The target is a bacterial deoxycytidylate deaminase.

Target sequence: MSDKWHDRFLRLAHEVASWSKDRSTQVGAVLIRDDRTPITFAYNGFPRNIDDMVEERHERPTKYQWTSHAEENAICNAARMGASTHGSTLYVTHYPCCGCARKIIQAGISRVVVDGATMDGPFMERWEADIKTSDTMFEEAGVSVVVATHAKTD

Starting nanobody sequence: EVQLVESGGGVVQPGRSLRLSCAASGFTIRLFSMHWVRQAPGKGLEWIGNIRLFGFTFYNPSLKSLVTISRDDSTNTLYLQMNSLRAEDTAIYYCARAGRQTVIGPEALGELDYWGKGTLVTVSS

Computed backbone of the complex, before any changes:
């Protein structure tokens, strides 16, 4: 029933993710109103007008200082346009880290849909504890979380 | 196609223990909130509990000391362990899948998108 729209918006989130220059994990996010009207989209990367052609800014450990997450970029894009995120759904390729979970909650986003295909492998192994904290925050705040499954992962 | 098949039901004497199984196919149970629900003769649906992403479990407070929910991700199988069975535990037991992770308690009954056919447990002396 809702699976076709979850598939559609997650495919869009993956397309947006492919625009990211991150060499480890490319993340895409799509913000959708409760009536399925698109608000905005974003991917992880350096903020606007910050030179992302400077090689050392992509290297550990400094890349974590330069990179803005897809989730926070989407929220900031909505803010930039004056579009409310209250009651919206965030489609995101990867489960949000706790920093982004806080922003999602404070932005009034009511539902997060994550691609189930990214719930295994290096990203999850690396960030499991952080993501468990995110899950707890979402539950306490009443944010609905859906892990969508589809044939995207071959 | 999503399928859930319960097994392990039958006639059991009061005071005994019983473990129910739910074999899932068509999806990966680790990625979903999986629930146990029962319906006693002439009664409505009663939520027993769930296990969800990261292995978090939640239980109906009235049953918490009597039941344990677990899963085996390698066999895609959900379990319900029931101890110290009583005549009032006679019911059809269902496993079910929720469409979202953060639903618990009786509210979950409206959020379950796929149900098994159920397995009958009869507790008789």
């Amino acid at each position: 029933m809702s699976d076709k729209w979850h598939d559609r918006f997650l495919r869009l989130a993956h397309e947006v993710a492919s625009w990211s220059k991150d060499r480890s994990t490319q993340v895409g996010a799509v913000l959708i109103r409760d009536d399925r009207t698109p608000i905005t989209f974003a991917y992880n990367g350096f903020p606007r007008n910050i030179d992302d052609m400077v090689e050392e800014r992509h290297e550990r450990p400094t890349k974590y200082q330069w990179t803005s997450h897809a989730e926070e970029n989407a929220i900031c894009n909505a803010a930039r346009m004056g579009a409310s995120t209250h009651g919206s759904t965030l489609y995101v390729t990867h489960y949000p880290c706790c920093g982004c979970a806080r922003k999602i909650i404070q932005a009034g986003i009511s539902r997060v849909v994550v691609d189930g295909a990214t719930m295994d492998g290096p990203f999850m192994e690396r960030w499991e504890a952080d993501i468990k904290t995110s899950d707890t925050m979402f539950e306490e705040a009443g944010v609905s979380v859906v892990v969508a499954t589809h044939a995207k992962t071959d | 196609e999503v399928q859930l098949v319960e097994s392990g039901g039958g006639v059991v004497q009061p005071g005994r223990s019983l473990r129910l199984s739910c074999a899932a196919s068509g999806f990966t149970i680790r990625l979903f909130s999986m629930h146990w629900v029962r319906q006693a003769p002439g009664k409505g649906l009663e939520w027993i509990g769930n296990i969800r992403l990261f292995g978090f479990t939640f239980y109906n407070p009235s049953l918490k000391s009597l039941v344990t929910i677990s899963r085996d991700d390698s066999t895609n199988t959900l379990y319900l362990q029931m101890n110290s069975l009583r005549a009032e535990d006679t019911a059809i037991y269902y496993c079910a899948r929720a469409g979202r992770q953060t639903v618990i308690g009786p509210e979950a009954l409206g959020e379950l998108d796929y149900w098994g056919k159920g397995t009958l447990v009869t507790v008789s002396s």

All structures and outcomes described here are computed predictions, and none has been checked by measurement.

## Step 1: R52N

Introducing R52N into the binder's CDR2 loop is predicted to weaken binding relative to the starting design. That design remains the baseline, meaning the best design so far, on which each new substitution is made. A long, positively charged side chain becomes a short, neutral amide, but neither version can be placed reliably on the target, so contacts cannot explain the loss.

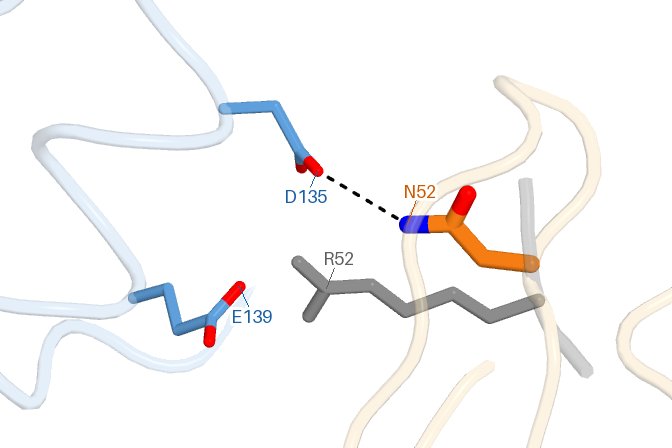
R52N is shown with the old side chain in gray, the new one in orange, and target residues D135 and E139 in blue. Throughout, dashed lines are the polar contacts of just the one model drawn; the text follows the consensus of the predictions, so the two can differ.

## Step 2: L53V

Set against the baseline, L53V in CDR2 is predicted to be worse, and leucine stays. Valine is still hydrophobic, but it is shorter and branches closer to the backbone. Reduced reach could matter, although there is no dependable pose to show it.

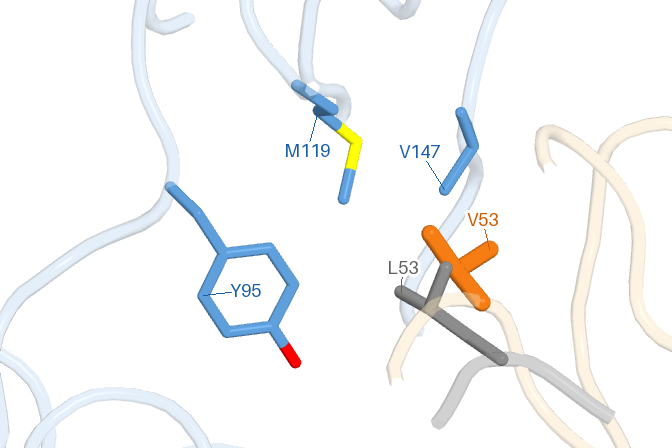
The binder's L53V is shown with target residues Y95, M119 and V147.

## Step 3: F56Q

The computed effect of F56Q on binding is roughly neutral, and the baseline is unchanged. Trading an aromatic ring for a polar amide at this CDR2 position leaves the binder's placement uncertain. The tie suggests that the ring contributes little.

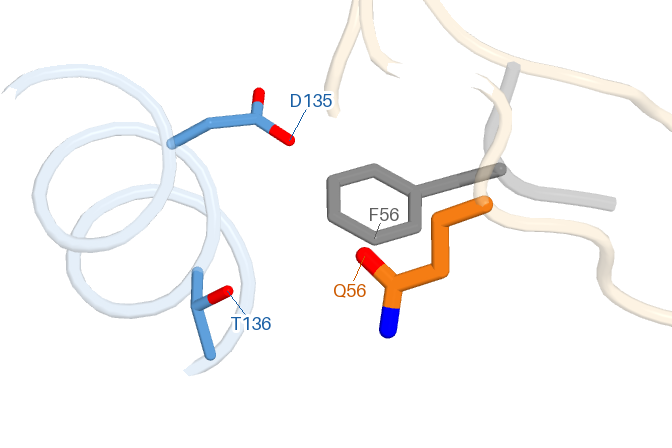
The binder's F56Q is shown with target residues D135 and T136.

## Step 4: L31H

L31H, in CDR1, weakens predicted binding and is dropped. Histidine puts a flat, polar ring in place of a nonpolar aliphatic side chain. Both complexes are too uncertain to tie the result to any target residue.

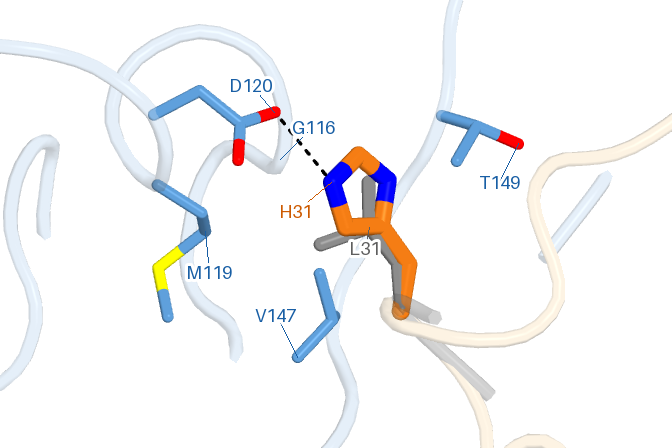
The binder's L31H is shown with target residues G116, M119, D120, V147 and T149.

## Step 5: L53I

Making the substitution L53I is expected to loosen binding, so the baseline stands. Again, neither design has a trustworthy pose. Since isoleucine matches leucine in size and shares valine's branching next to the backbone, a reasonable inference is that shape matters at position 53.

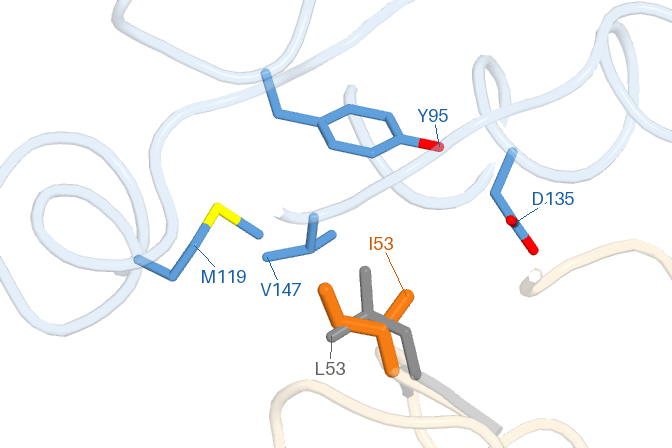
The binder's L53I is shown with target residues Y95, M119, D135 and V147.

## Step 6: F56R

Compared with the baseline, F56R is predicted to bind better, and it is carried forward. The phenylalanine version has no reliable placement, whereas the new design settles onto a target helix. There R56 forms a salt bridge with the target's D135, and both hydrogen-bonds to and rests against its T136.

Arginine offers positive charge and hydrogen-bond donors at the end of a long chain, which suits an exposed aspartate. Because neutral glutamine brings no gain here, polarity alone is probably insufficient.

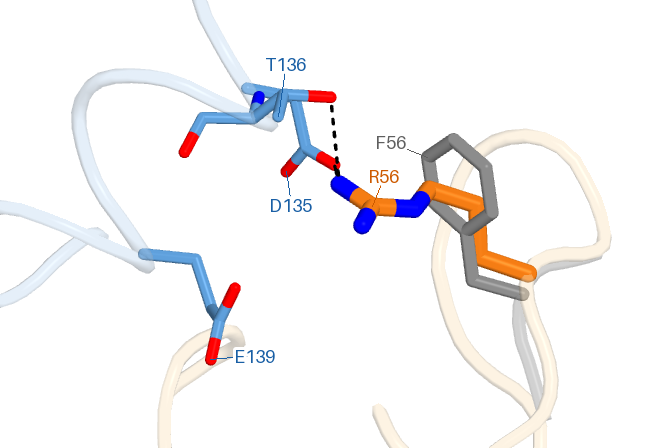
The binder's F56R is shown with target residues D135, T136 and E139.

## Step 7: L31D

The predicted effect of L31D on binding is strongly unfavorable, and it is discarded. In the baseline, L31 lies against the target's G116, M119 and V147, a largely nonpolar patch. With aspartate, the binder no longer has a convincing pose. A likely reason is the cost of stripping water from a carboxylate where no positive partner can compensate.

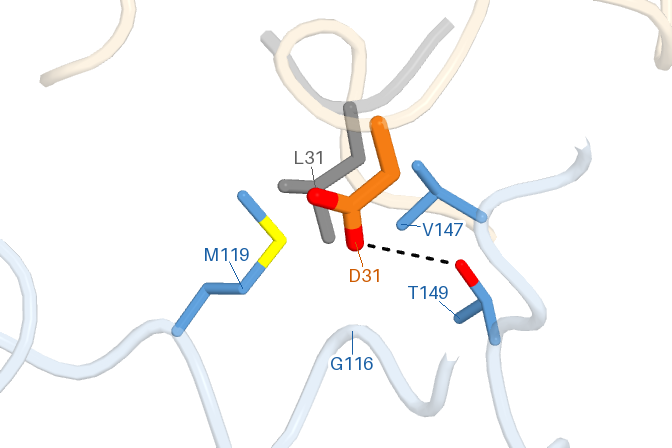
The binder's L31D is shown with target residues G116, M119, V147 and T149.

## Step 8: F58H

F58H, in CDR2, greatly improves predicted binding and joins F56R in the baseline. F58 makes no consistent contact with the target, while H58 hydrogen-bonds to the target's E139. Histidine keeps a flat ring but adds a nitrogen that can donate a hydrogen bond to a carboxylate.

The binder's nearby R56 also adjusts. It gains a hydrogen bond to the backbone of target K132, and its packing moves from T136 to D135. The large gain may therefore reflect both the new bond and a better seating of CDR2 along the helix.

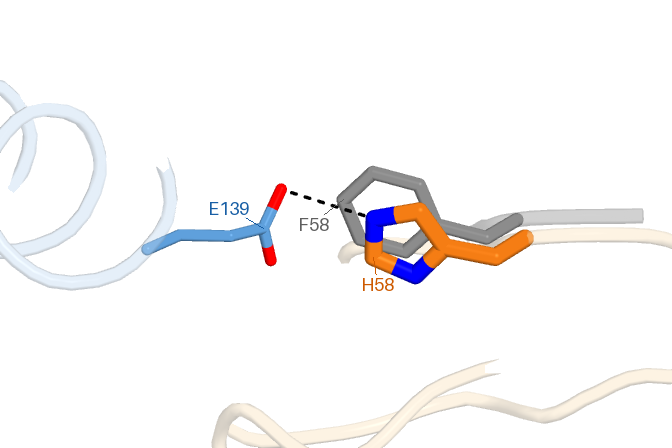
The binder's F58H is shown with target residue E139.

## Step 9: L53Y

Putting L53Y into the binder is predicted to make binding much weaker, and leucine is retained. L53 nestles against the target's Y95 and M119. Tyrosine keeps M119, hydrogen-bonds to its backbone and reaches M124, but leaves Y95.

Packing is also lost elsewhere: binder R56 against target D135, and the CDR3 residues R100 and T102 against target S144 and E139, respectively. The larger ring seems to disturb the wider interface. Together with valine and isoleucine, it points to a site that fits leucine's particular shape.

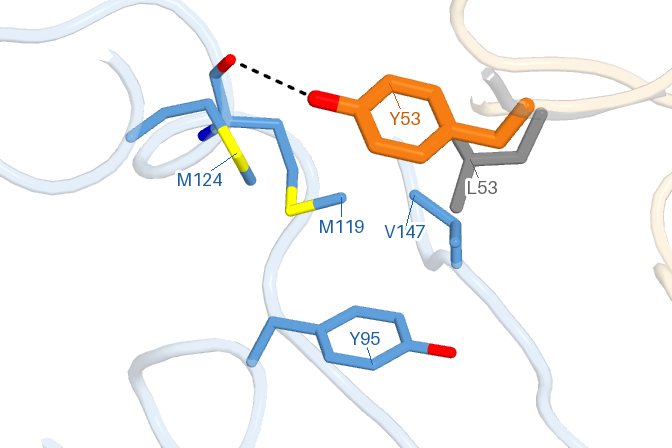
The binder's L53Y is shown with target residues Y95, M119, M124 and V147.

## Step 10: L31G

Relative to the baseline, L31G comes out far worse in the prediction and is not kept. Glycine removes the side chain that covers the target's M119 and V147, and the binder's placement becomes uncertain. Lost hydrophobic packing is the simplest explanation, though added flexibility in CDR1 may contribute.

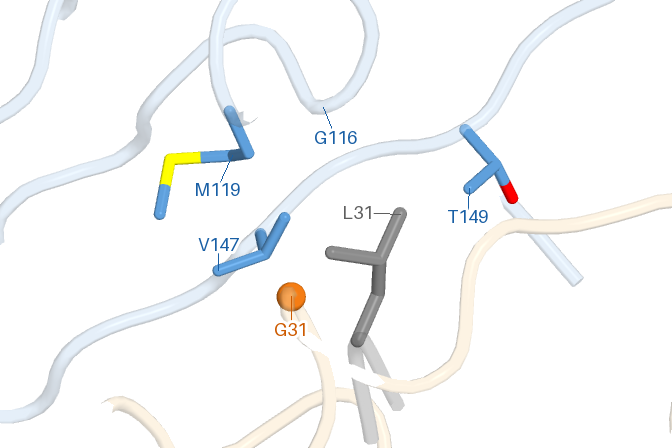
The binder's L31G is shown with target residues G116, M119, V147 and T149.

## Step 11: F54A

The modelled effect of F54A on binding is a large loss, so phenylalanine stays. This CDR2 ring sits among the target's Y95, M124, I131, K132 and D135. Of these, alanine touches only K132 and D135, and its backbone hydrogen-bonds to D135.

The surrounding interface rearranges. Binder T28 gains a hydrogen bond to target D120, binder R30 meets target M124, and binder R52 bonds to the backbone of target D135. Meanwhile, the binder's L31 and L53 lose target V147 and M119, respectively, and R56 loses its bond to the K132 backbone. The new, mostly polar contacts apparently cannot replace a well-packed aromatic ring.

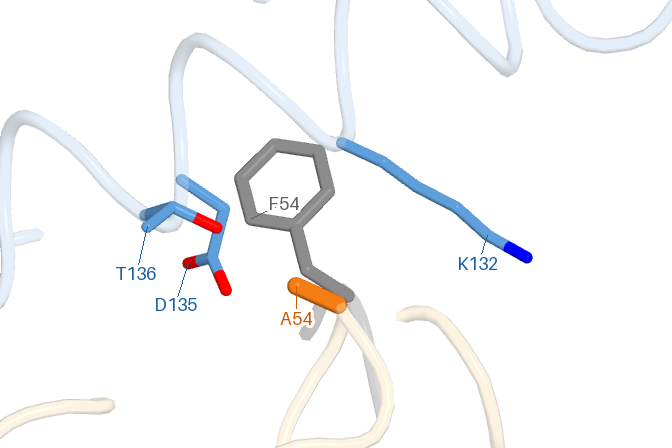
F54A is shown with target residues K132, D135 and T136, with the old binder laid onto the new pose.

## Step 12: R56H

R56H weakens predicted binding, and arginine remains. H56 hydrogen-bonds to the target's D135 but gives up the salt bridge and packing there, along with the hydrogen bonds to T136 and the K132 backbone. Elsewhere, binder L31 picks up contact with target G116. Histidine, shorter and mostly uncharged at neutral pH, probably lacks the reach and charge this position needs, even though it serves well at position 58.

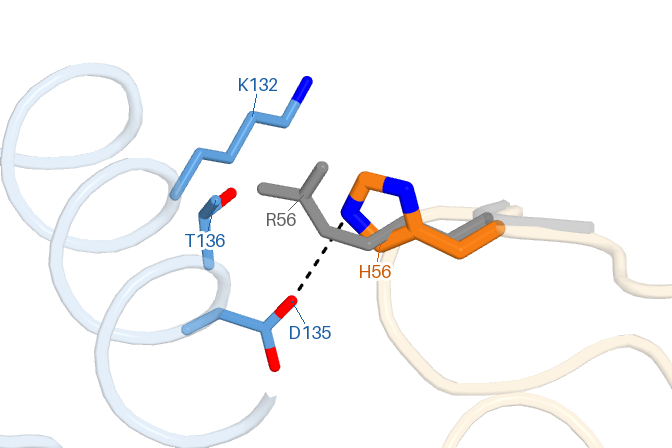
The binder's R56H is shown with target residues K132, D135 and T136.

## Step 13: L31Y

Adding L31Y to the binder is expected to make binding weaker, and it is set aside. Tyrosine keeps leucine's contacts with target M119 and V147, extends to T149 and hydrogen-bonds to D120. Binder L53 gains target V147, while binder F54 loses target M124.

These contacts do not clearly explain the decline, although the bulkier ring may unsettle F54. A side chain that touches more of the target does not necessarily fit it better.

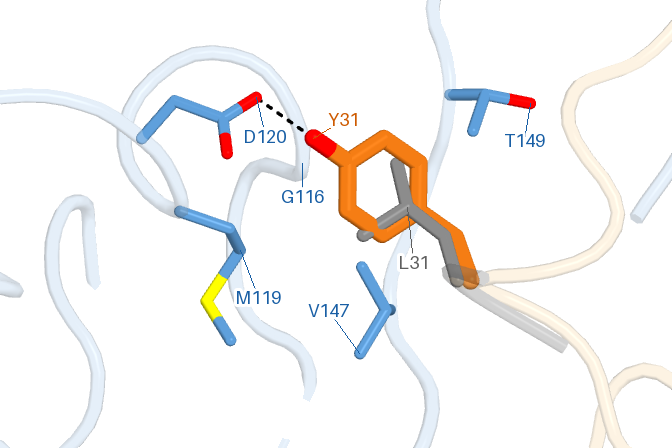
The binder's L31Y is shown with target residues G116, M119, D120, V147 and T149.

## Step 14: G99E

Against the baseline, G99E in CDR3 is predicted to bind better, and it is adopted. G99 only grazes the target's V145, V146 and V147. Glutamate is just as marginal there and also brushes the target's M1 and S2, so the contacts leave the gain unexplained. Replacing glycine might stiffen the loop, or the carboxylate might be drawn to the target's amino terminus, but both ideas are conjecture.

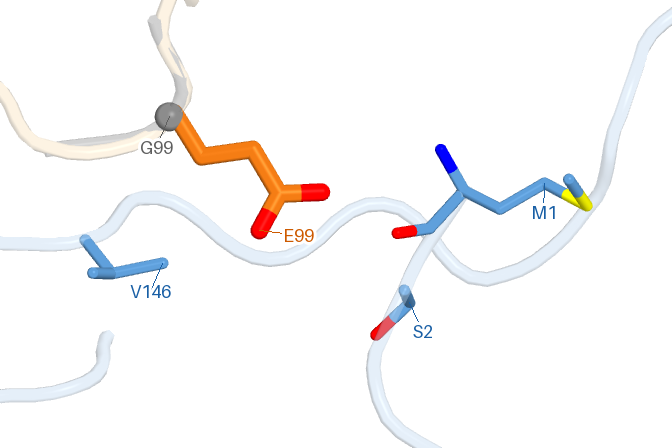
The binder's G99E is shown with target residues M1, S2 and V146.

## Step 15: Q101T

The computed effect of Q101T on binding is unfavorable, and glutamine is kept. Either residue at this CDR3 position makes a main-chain hydrogen bond with the backbone of V145, in a target strand, but only glutamine also packs against that valine. Binder F54 loses contact with target Y95 as well. The shorter, branched threonine probably preserves the backbone pairing while covering the strand less well.

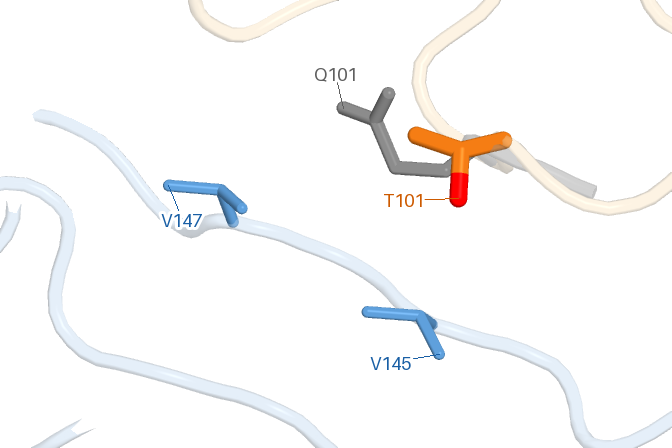
The binder's Q101T is shown with target residues V145 and V147.

## What the target wants from a binder

The best design of the series carries F56R, F58H and G99E. It has a confidently modelled interface and is predicted to bind far better than the start.

Final sequence: EVQLVESGGGVVQPGRSLRLSCAASGFTIRLFSMHWVRQAPGKGLEWIGNIRLFGRTHYNPSLKSLVTISRDDSTNTLYLQMNSLRAEDTAIYYCARAERQTVIGPEALGELDYWGKGTLVTVSS

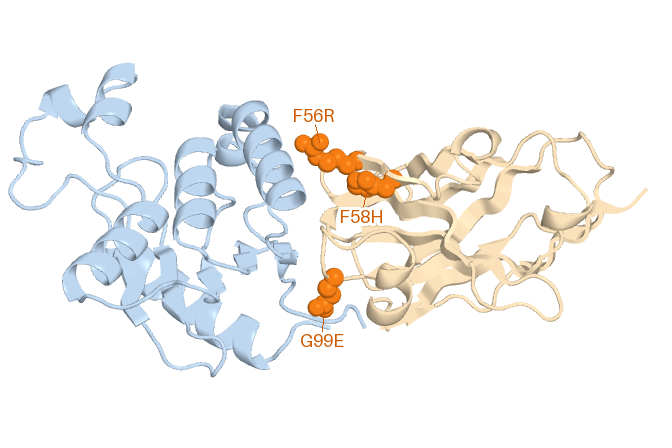
The whole final complex is shown with the target in pale blue, the binder in pale orange, and the side chains that differ from the start as orange spheres.

Along the target's helix, the predictions favor positive charges and hydrogen-bond donors from CDR2. The binder's R52 forms salt bridges with target D135 and E139, R56 engages K132, D135 and T136, and H58 bonds to E139. Shorter, neutral side chains fare worse than arginine at 52 and 56, and phenylalanine leaves the opportunity at 58 unused.

On the neighboring nonpolar surface, the predictions favor closely fitting hydrophobic side chains: leucine at 31 against target M119 and V147, leucine at 53 against Y95 and M119, and phenylalanine at 54 against Y95, M124 and I131. Beside this patch, binder R30 pairs with target D120, and binder F32 rests on target T149.

CDR3 holds the target's strand, with R100 against S144, Q101 paired with V145, and T102 bonded to the backbone of the adjacent V143. Here the predictions prefer glutamine to threonine at 101 and, for unclear reasons, glutamate to glycine at 99.

The largest predicted penalties come from cutting back the side chain at 31 or 54, placing a negative charge at 31, or putting tyrosine at 53. Rings at 31 and side chains that branch next to the backbone at 53 are also disfavored.